# A minibinder against a DUF3224 domain

The site on this DUF3224 domain-containing protein from Gammaproteobacteria posed a mixed chemical problem. Its strands exposed hydrophobic side chains, which favor burial, among polar groups and charges of both signs, which need water or a suitable partner. A 79-residue minibinder met this surface with its first and fourth helices and a loop.

Target sequence: MKASGTFDINLDPQNDAFAPVGRIIIDKTYLGDLSGSGIGQMISKRTPDGHAAYAAIEEFNGELNGKSGGFTLLHQGLMSADSQQLHIQIIEGSGHGDLVGISGTLDIIQSEQSHSYQLHFELSED

Starting binder: GELAVLNKFRYFQFLSASLGIDFDEKVVYEVISILEEEYDKLTEEERKKIIREVAKKHNINYSEEKIEKAARILEVIFQ

Co-folded model of the target and the binder:
Amino acid sequence: MKASGTFDINLDPQNDAFAPVGRIIIDKTYLGDLSGSGIGQMISKRTPDGHAAYAAIEEFNGELNGKSGGFTLLHQGLMSADSQQLHIQIIEGSGHGDLVGISGTLDIIQSEQSHSYQLHFELSED
Amino acid sequence: GELAVLNKFRYFQFLSASLGIDFDEKVVYEVISILEEEYDKLTEEERKKIIREVAKKHNINYSEEKIEKAARILEVIFQ
Repeated sequence: MKASGTFDINLDPQNDAFAPVGRIIIDKTYLGDLSGSGIGQMISKRTPDGHAAYAAIEEFNGELNGKSGGFTLLHQGLMSADSQQLHIQIIEGSGHGDLVGISGTLDIIQSEQSHSYQLHFELSED
Repeated sequence: GELAVLNKFRYFQFLSASLGIDFDEKVVYEVISILEEEYDKLTEEERKKIIREVAKKHNINYSEEKIEKAARILEVIFQ
């Protein structure tokens, strides 16, 4: 099953003294087939030679196609000189409300005018 | 140096892509080049002014919200 839409995002960078990583508190507002909030934290690091990684945990609460509930997203990103890999997945067992049993992955689509997403998901009951 | 600027530029592009926020590559590279030696000498408002002016130089008129998002990412880049 597919769900699509846009989001707005607020970024709150943190200054963790002596921490070896960057950290950002993330606050998304989802619009479209997902409607609600995504609140999370992102940590990231770059190497001197231009590689990088990020990880994030994001909690969605709201509606998916009119079904009320939530779930947790795990983000994993890797950058090398010649490639970038981004994987965002629903943590199995994190679904609640009408979204119990949800699983899937999220794609983020970068655009100059909007921030778009596509969720590929399944509900185990159906 | 130039390598340090390039590494910060690539890191910015990676973070912005991961956050779903698109910025013009020429604007980002030039802003980072200016800030490489000046970042800690400037206020947040002075950094935003640089972003706005560089974008205008490239015929881009970013909203104040988009300028704010760029400034937030740069805070991580320059830690």

All structures and binding effects here were computed and would need confirming by experiment.

## The loop and the edges of the site

The first design, with lysine in place of Asp22 and glutamine in place of Glu75, was predicted to enhance affinity over the starting binder. In the loop, Lys22 still lay against target Gln110, Ser111 and Glu112, giving up a hydrogen bond to Gln110 but removing a negative charge beside Glu112. Gln75, on the fourth helix, kept its predecessor's contact with target Pro13. Relief of repulsion was a plausible cause, and both mutations were carried forward.

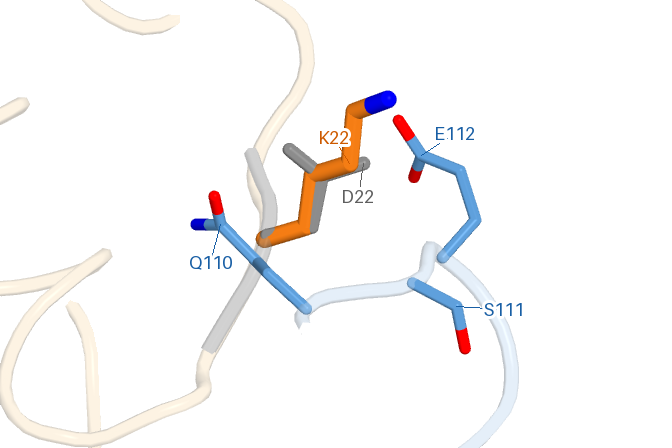
Lysine in place of Asp22 beside target Gln110, Ser111 and Glu112, with the old side chain gray, the new one orange and target residues blue. Here and below, any dashes link polar atoms that lie close in one sampled model; a bond that most other predictions lack is treated as absent in the text.

With leucine in place of Asn7 and aspartate back in place of Lys22, predicted affinity fell below that of the best design so far. Leu7 touched target Asp49 but lost the hydrogen bond to the Pro48 backbone. Asp22 made hydrogen bonds yet again brought like charges together at target Glu112. Either mutation could have been responsible, and neither was kept.

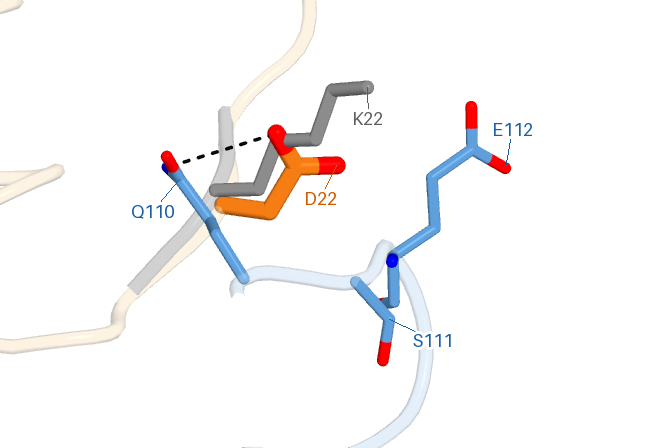
Aspartate in place of Lys22, with target Gln110, Ser111 and Glu112.

## The first helix against the strands

For isoleucine in place of Phe14, the modelled strength of binding shrank sharply. Both side chains touched target Ala52, Ala53, Tyr54, Gly77, Leu78 and Met79, although neighboring binder contacts shifted. A flat ring probably covered this patch of small residues and backbone better than a shorter, branched chain. Phe14 stayed.

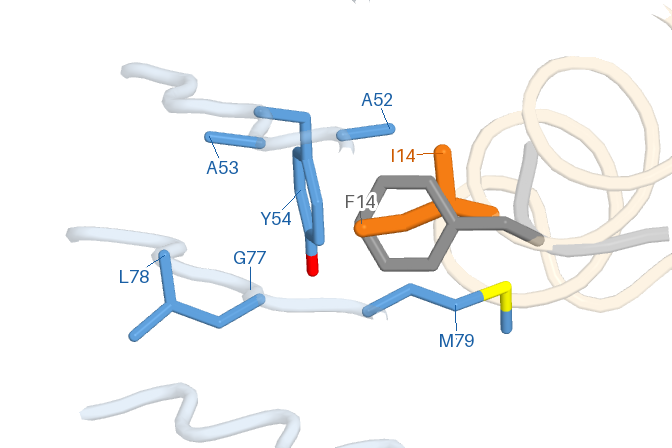
Isoleucine in place of Phe14, with target Ala52, Ala53, Tyr54, Gly77, Leu78 and Met79.

Tryptophan in place of Leu15, with glutamine in place of Asp24, was a strongly affinity-reducing change in the prediction and was dropped. Leu15 had only grazed target Met42 and Ser44, whereas Trp15 pressed on them and on Ile24. Binder residue 24 remained marginal to the interface. Binder Tyr11 lost its packing on target Ser44, so the larger ring may have disturbed the helix's seating.

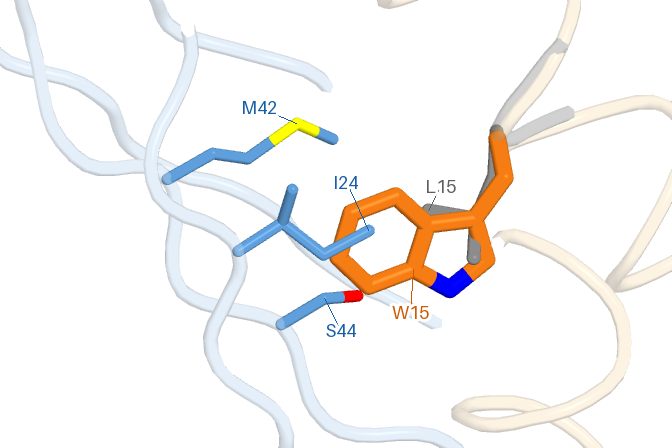
Tryptophan in place of Leu15, with target Ile24, Met42 and Ser44.

## The loop and fourth helix

Histidine in place of Phe23 and arginine in place of Lys66 were together predicted to reduce affinity. Phe23 had only brushed target Glu112, but Lys66 had formed a salt bridge with it and a hydrogen bond to its backbone. Neither replacement held a steady contact, despite arginine's positive charge, and binder Ile21 lost its hold on target Gln110 and His115. Both were discarded.

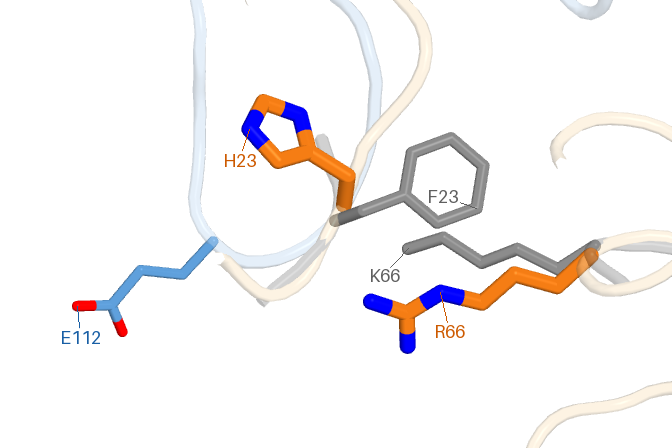
Arginine in place of Lys66 and histidine in place of Phe23, with target Glu112.

Computed affinity decreased greatly with tyrosine in place of Phe23 and asparagine in place of Gln75, and neither was retained. Tyr23 lost the faint contact with target Glu112, while Asn75 still rested on Pro13. These small differences did not explain so large a loss.

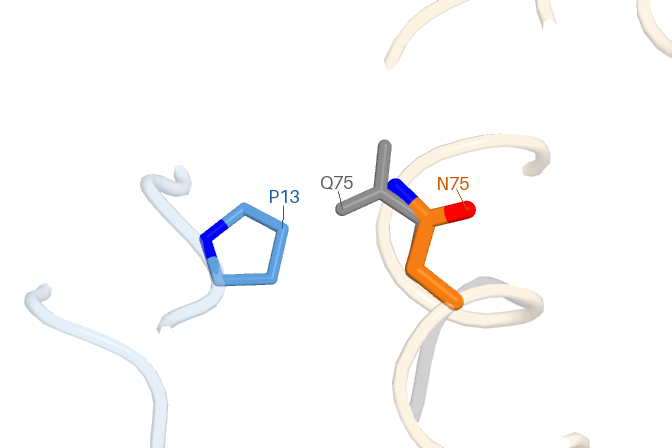
Asparagine in place of Gln75, with target Pro13.

## The patch around target Arg46

With leucine in place of Tyr11 and lysine in place of Glu65, predicted binding weakened considerably. Tyr11 had hydrogen-bonded to target Ser44 and packed along Ser44, Lys45, Arg46 and Ala52. Leucine, lacking both ring and hydroxyl, reached only Arg46. Binder residue 65 had no steady contact in either form, which made position 11 the likelier cause. The pair was set aside.

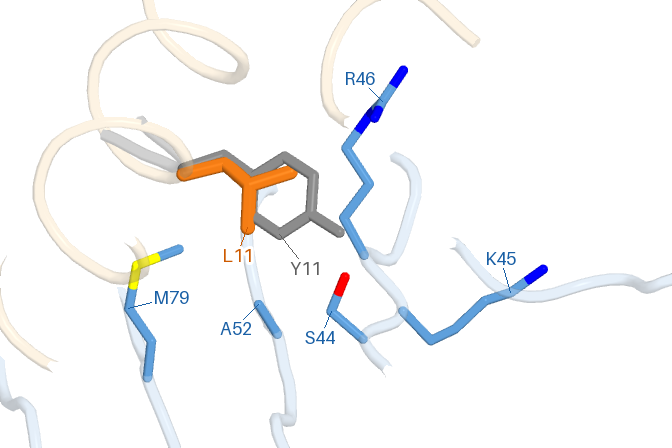
Leucine in place of Tyr11, with target Ser44, Lys45, Arg46, Ala52 and Met79.

Lysine in place of Tyr11, with leucine in place of Val76, was modelled as a severely affinity-reducing change. Lys11 also kept only target Arg46, now setting one positive charge against another. On the fourth helix, Leu76 touched target Gly22 and Arg23, whereas valine had touched Ile24. Neither mutation was adopted.

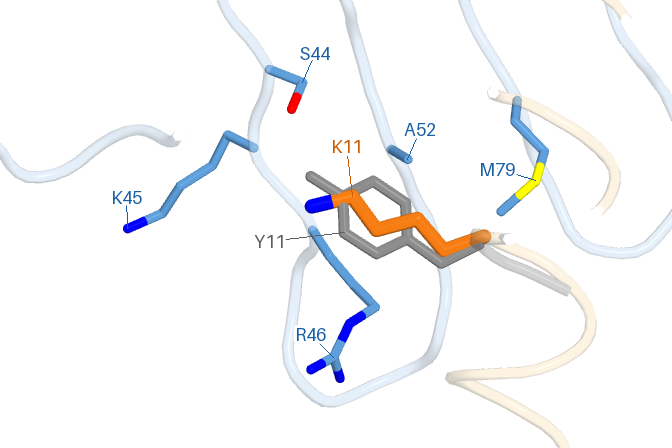
Lysine in place of Tyr11, with target Ser44, Lys45, Arg46, Ala52 and Met79.

## From target His115 across the strands

Aspartate in place of Gly20 and histidine in place of Lys66 were predicted to reduce affinity drastically and were dropped. Gly20 had hydrogen-bonded through its backbone to target His115, and Lys66 had engaged Glu112. The variant could not be placed reliably on the target, so its contacts were unknown. The loop may have needed glycine's backbone freedom, but the mutations were not separated.

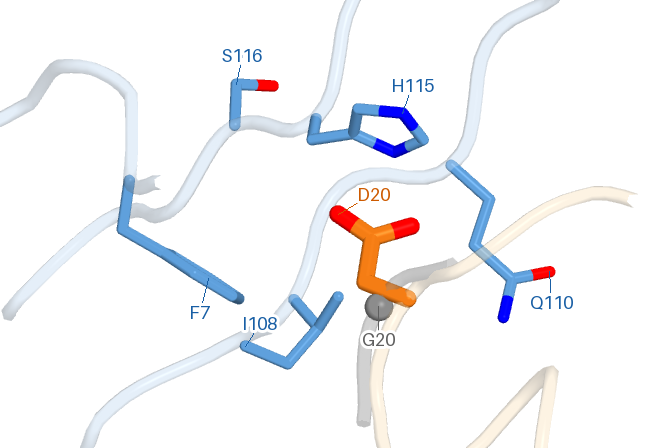
Aspartate in place of Gly20, with target Phe7, Ile108, Gln110, His115 and Ser116.

Predicted affinity decreased steeply with tryptophan in place of both Phe14 and Leu19. Trp14 kept phenylalanine's partners and added target Gln84. Trp19 stayed on target Ile9, Leu11 and Met42 but exchanged Ile26 for Ile24. Binder Tyr11 lost its packing on target Ser44 and Lys45, suggesting that the added bulk displaced the helix. Phe14 and Leu19 stayed.

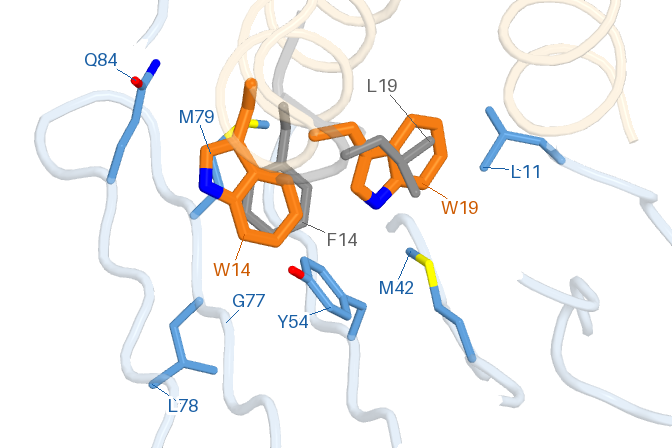
Tryptophan in place of Phe14 and Leu19, with target Leu11, Met42, Tyr54, Gly77, Leu78, Met79 and Gln84.

For glycine in place of Ser18, the computed strength of binding grew. Serine had packed against target Tyr54, while glycine only skimmed Tyr54, Leu86 and Ile108. Farther along the helix, binder Arg10 gained hydrogen bonds to the backbone of target Gly50 and Ser80 and contact with Ala81. Removing a hydroxyl from largely hydrophobic surroundings may have let the helix settle better. Gly18 joined the best design so far.

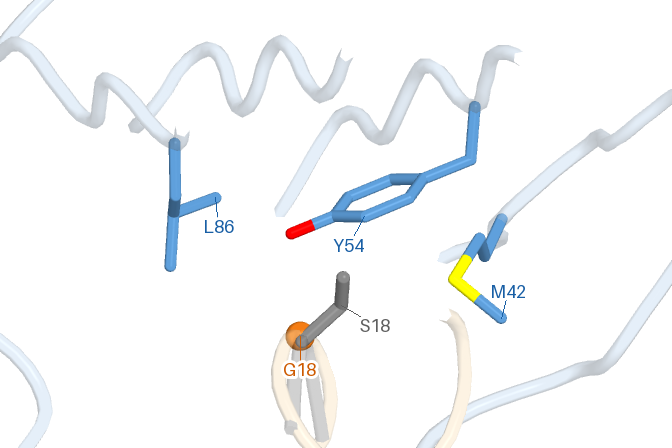
Glycine in place of Ser18, with target Met42, Tyr54 and Leu86.

## The strand at target Ile9 and its neighbors

Alanine in place of Ser16, with histidine in place of Lys69, was an affinity-enhancing change in the model. Binder residue 16, on the first helix, remained in light contact with target Gln110. Lys69 had packed on target Ile9, whereas His69 hydrogen-bonded to that residue's backbone and lay on Leu11. Histidine's polar ring could have suited this strand, and alanine could have steadied its helix. Both were carried forward, with their shares unresolved.

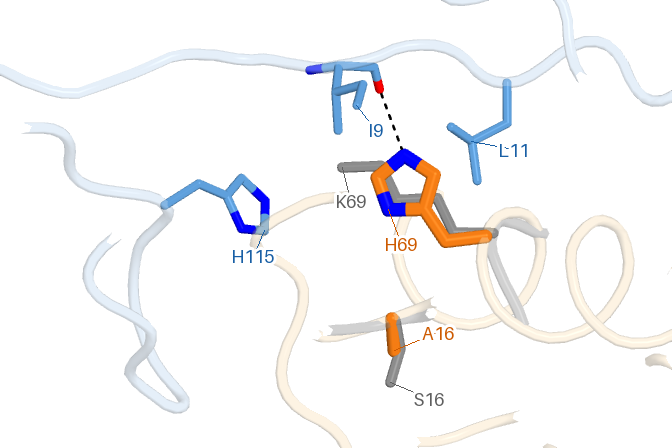
Histidine in place of Lys69 and alanine in place of Ser16, with target Ile9, Leu11 and His115.

Aspartate in place of Leu15 and arginine in place of His69 were predicted to reduce affinity greatly. Leu15 had by then come to rest on target Tyr54, while Asp15 put a charge against hydrophobic Met42, a probable cost. Arg69 kept the bond to the target's Ile9 backbone and added one to His115, but left Leu11. Binder Tyr11 also lost target Ser44. Neither mutation was kept.

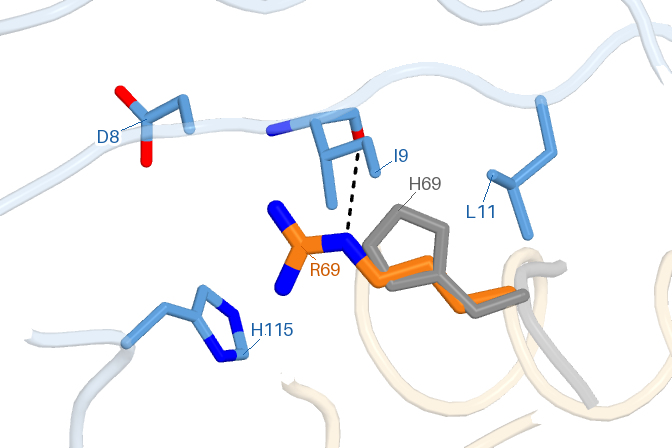
Arginine in place of His69, with target Asp8, Ile9, Leu11 and His115.

## The rim of the interface

Modelled affinity decreased with tyrosine in place of both Lys22 and Ile77, so the pair was dropped. Tyr22 touched the same target residues as lysine but offered no positive charge near Glu112, and binder Lys66 lost its bond to that residue's backbone. Tyr77, like isoleucine, scarcely reached target Arg46.

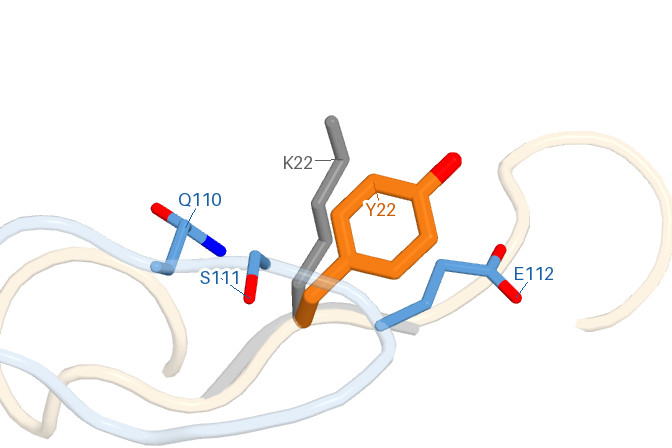
Tyrosine in place of Lys22, with target Gln110, Ser111 and Glu112.

For lysine in place of Arg72, the predicted strength of binding held about level. Lysine kept the packing on target Leu11 and Pro13 but lost the hydrogen bond to the Leu11 backbone, suggesting that this bond added little. With no clear gain, Arg72 stayed.

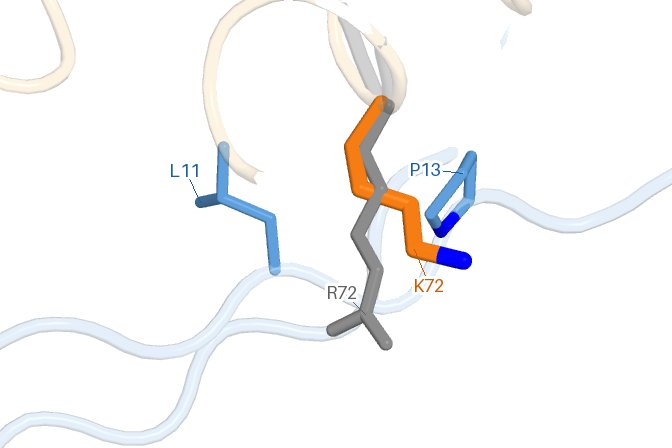
Lysine in place of Arg72, with target Leu11 and Pro13.

Tryptophan in place of Tyr11, with proline in place of Lys22, was computed to be a strongly affinity-reducing change and was not kept. Trp11 touched target Ser44 and Arg46 but lost tyrosine's hydrogen bonds to Ser44 and the Lys45 backbone. Pro22 left target Gln110 and Ser111, lying on Glu112 and His115, and its rigid ring may have reshaped the loop.

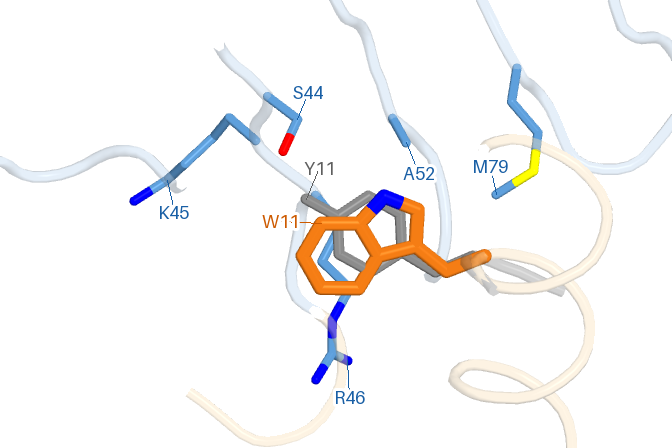
Tryptophan in place of Tyr11, with target Ser44, Lys45, Arg46, Ala52 and Met79.

## The whole interface

The best design overall carried Ala16, Gly18, Lys22, His69 and Gln75. It was predicted to bind far better than the starting binder, with a confidently modelled interface.

Final binder: GELAVLNKFRYFQFLAAGLGIKFDEKVVYEVISILEEEYDKLTEEERKKIIREVAKKHNINYSEEKIEHAARILQVIFQ

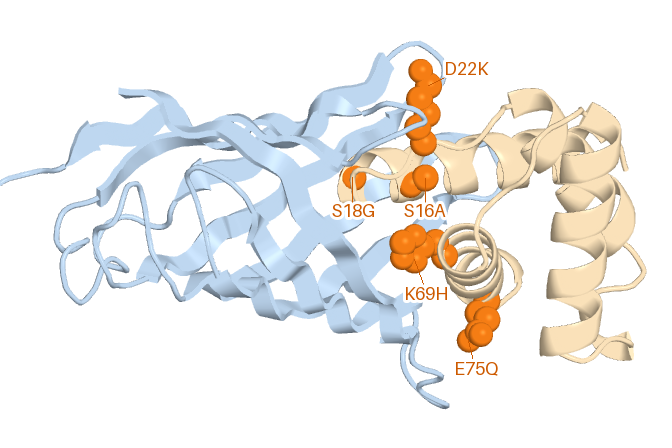
The final complex, with the target pale blue, the binder pale orange and side chains that differ from the start as orange spheres.

On the first helix, the predictions favored phenylalanine at binder position 14, over target Ala52 to Tyr54 and Gly77 to Met79, and glycine at 18, facing Tyr54. Each was supported by a single mutation. Paired mutations pointed less directly to tyrosine at 11, bonding to target Ser44, and to leucines at 15 and 19 on the hydrophobic strand surface.

Around the edge, also on paired evidence, they favored glycine at 20, lysines at 22 and 66 near target Glu112, and histidine at 69 along target Ile9 and Leu11. Either arginine or lysine served at 72.

The features to avoid, each seen in a design predicted to bind more weakly, were tryptophan on the first helix's binding face, loss of the ring at 11 or 14, a charge at 15, and new like charges beside target Arg46 or Glu112.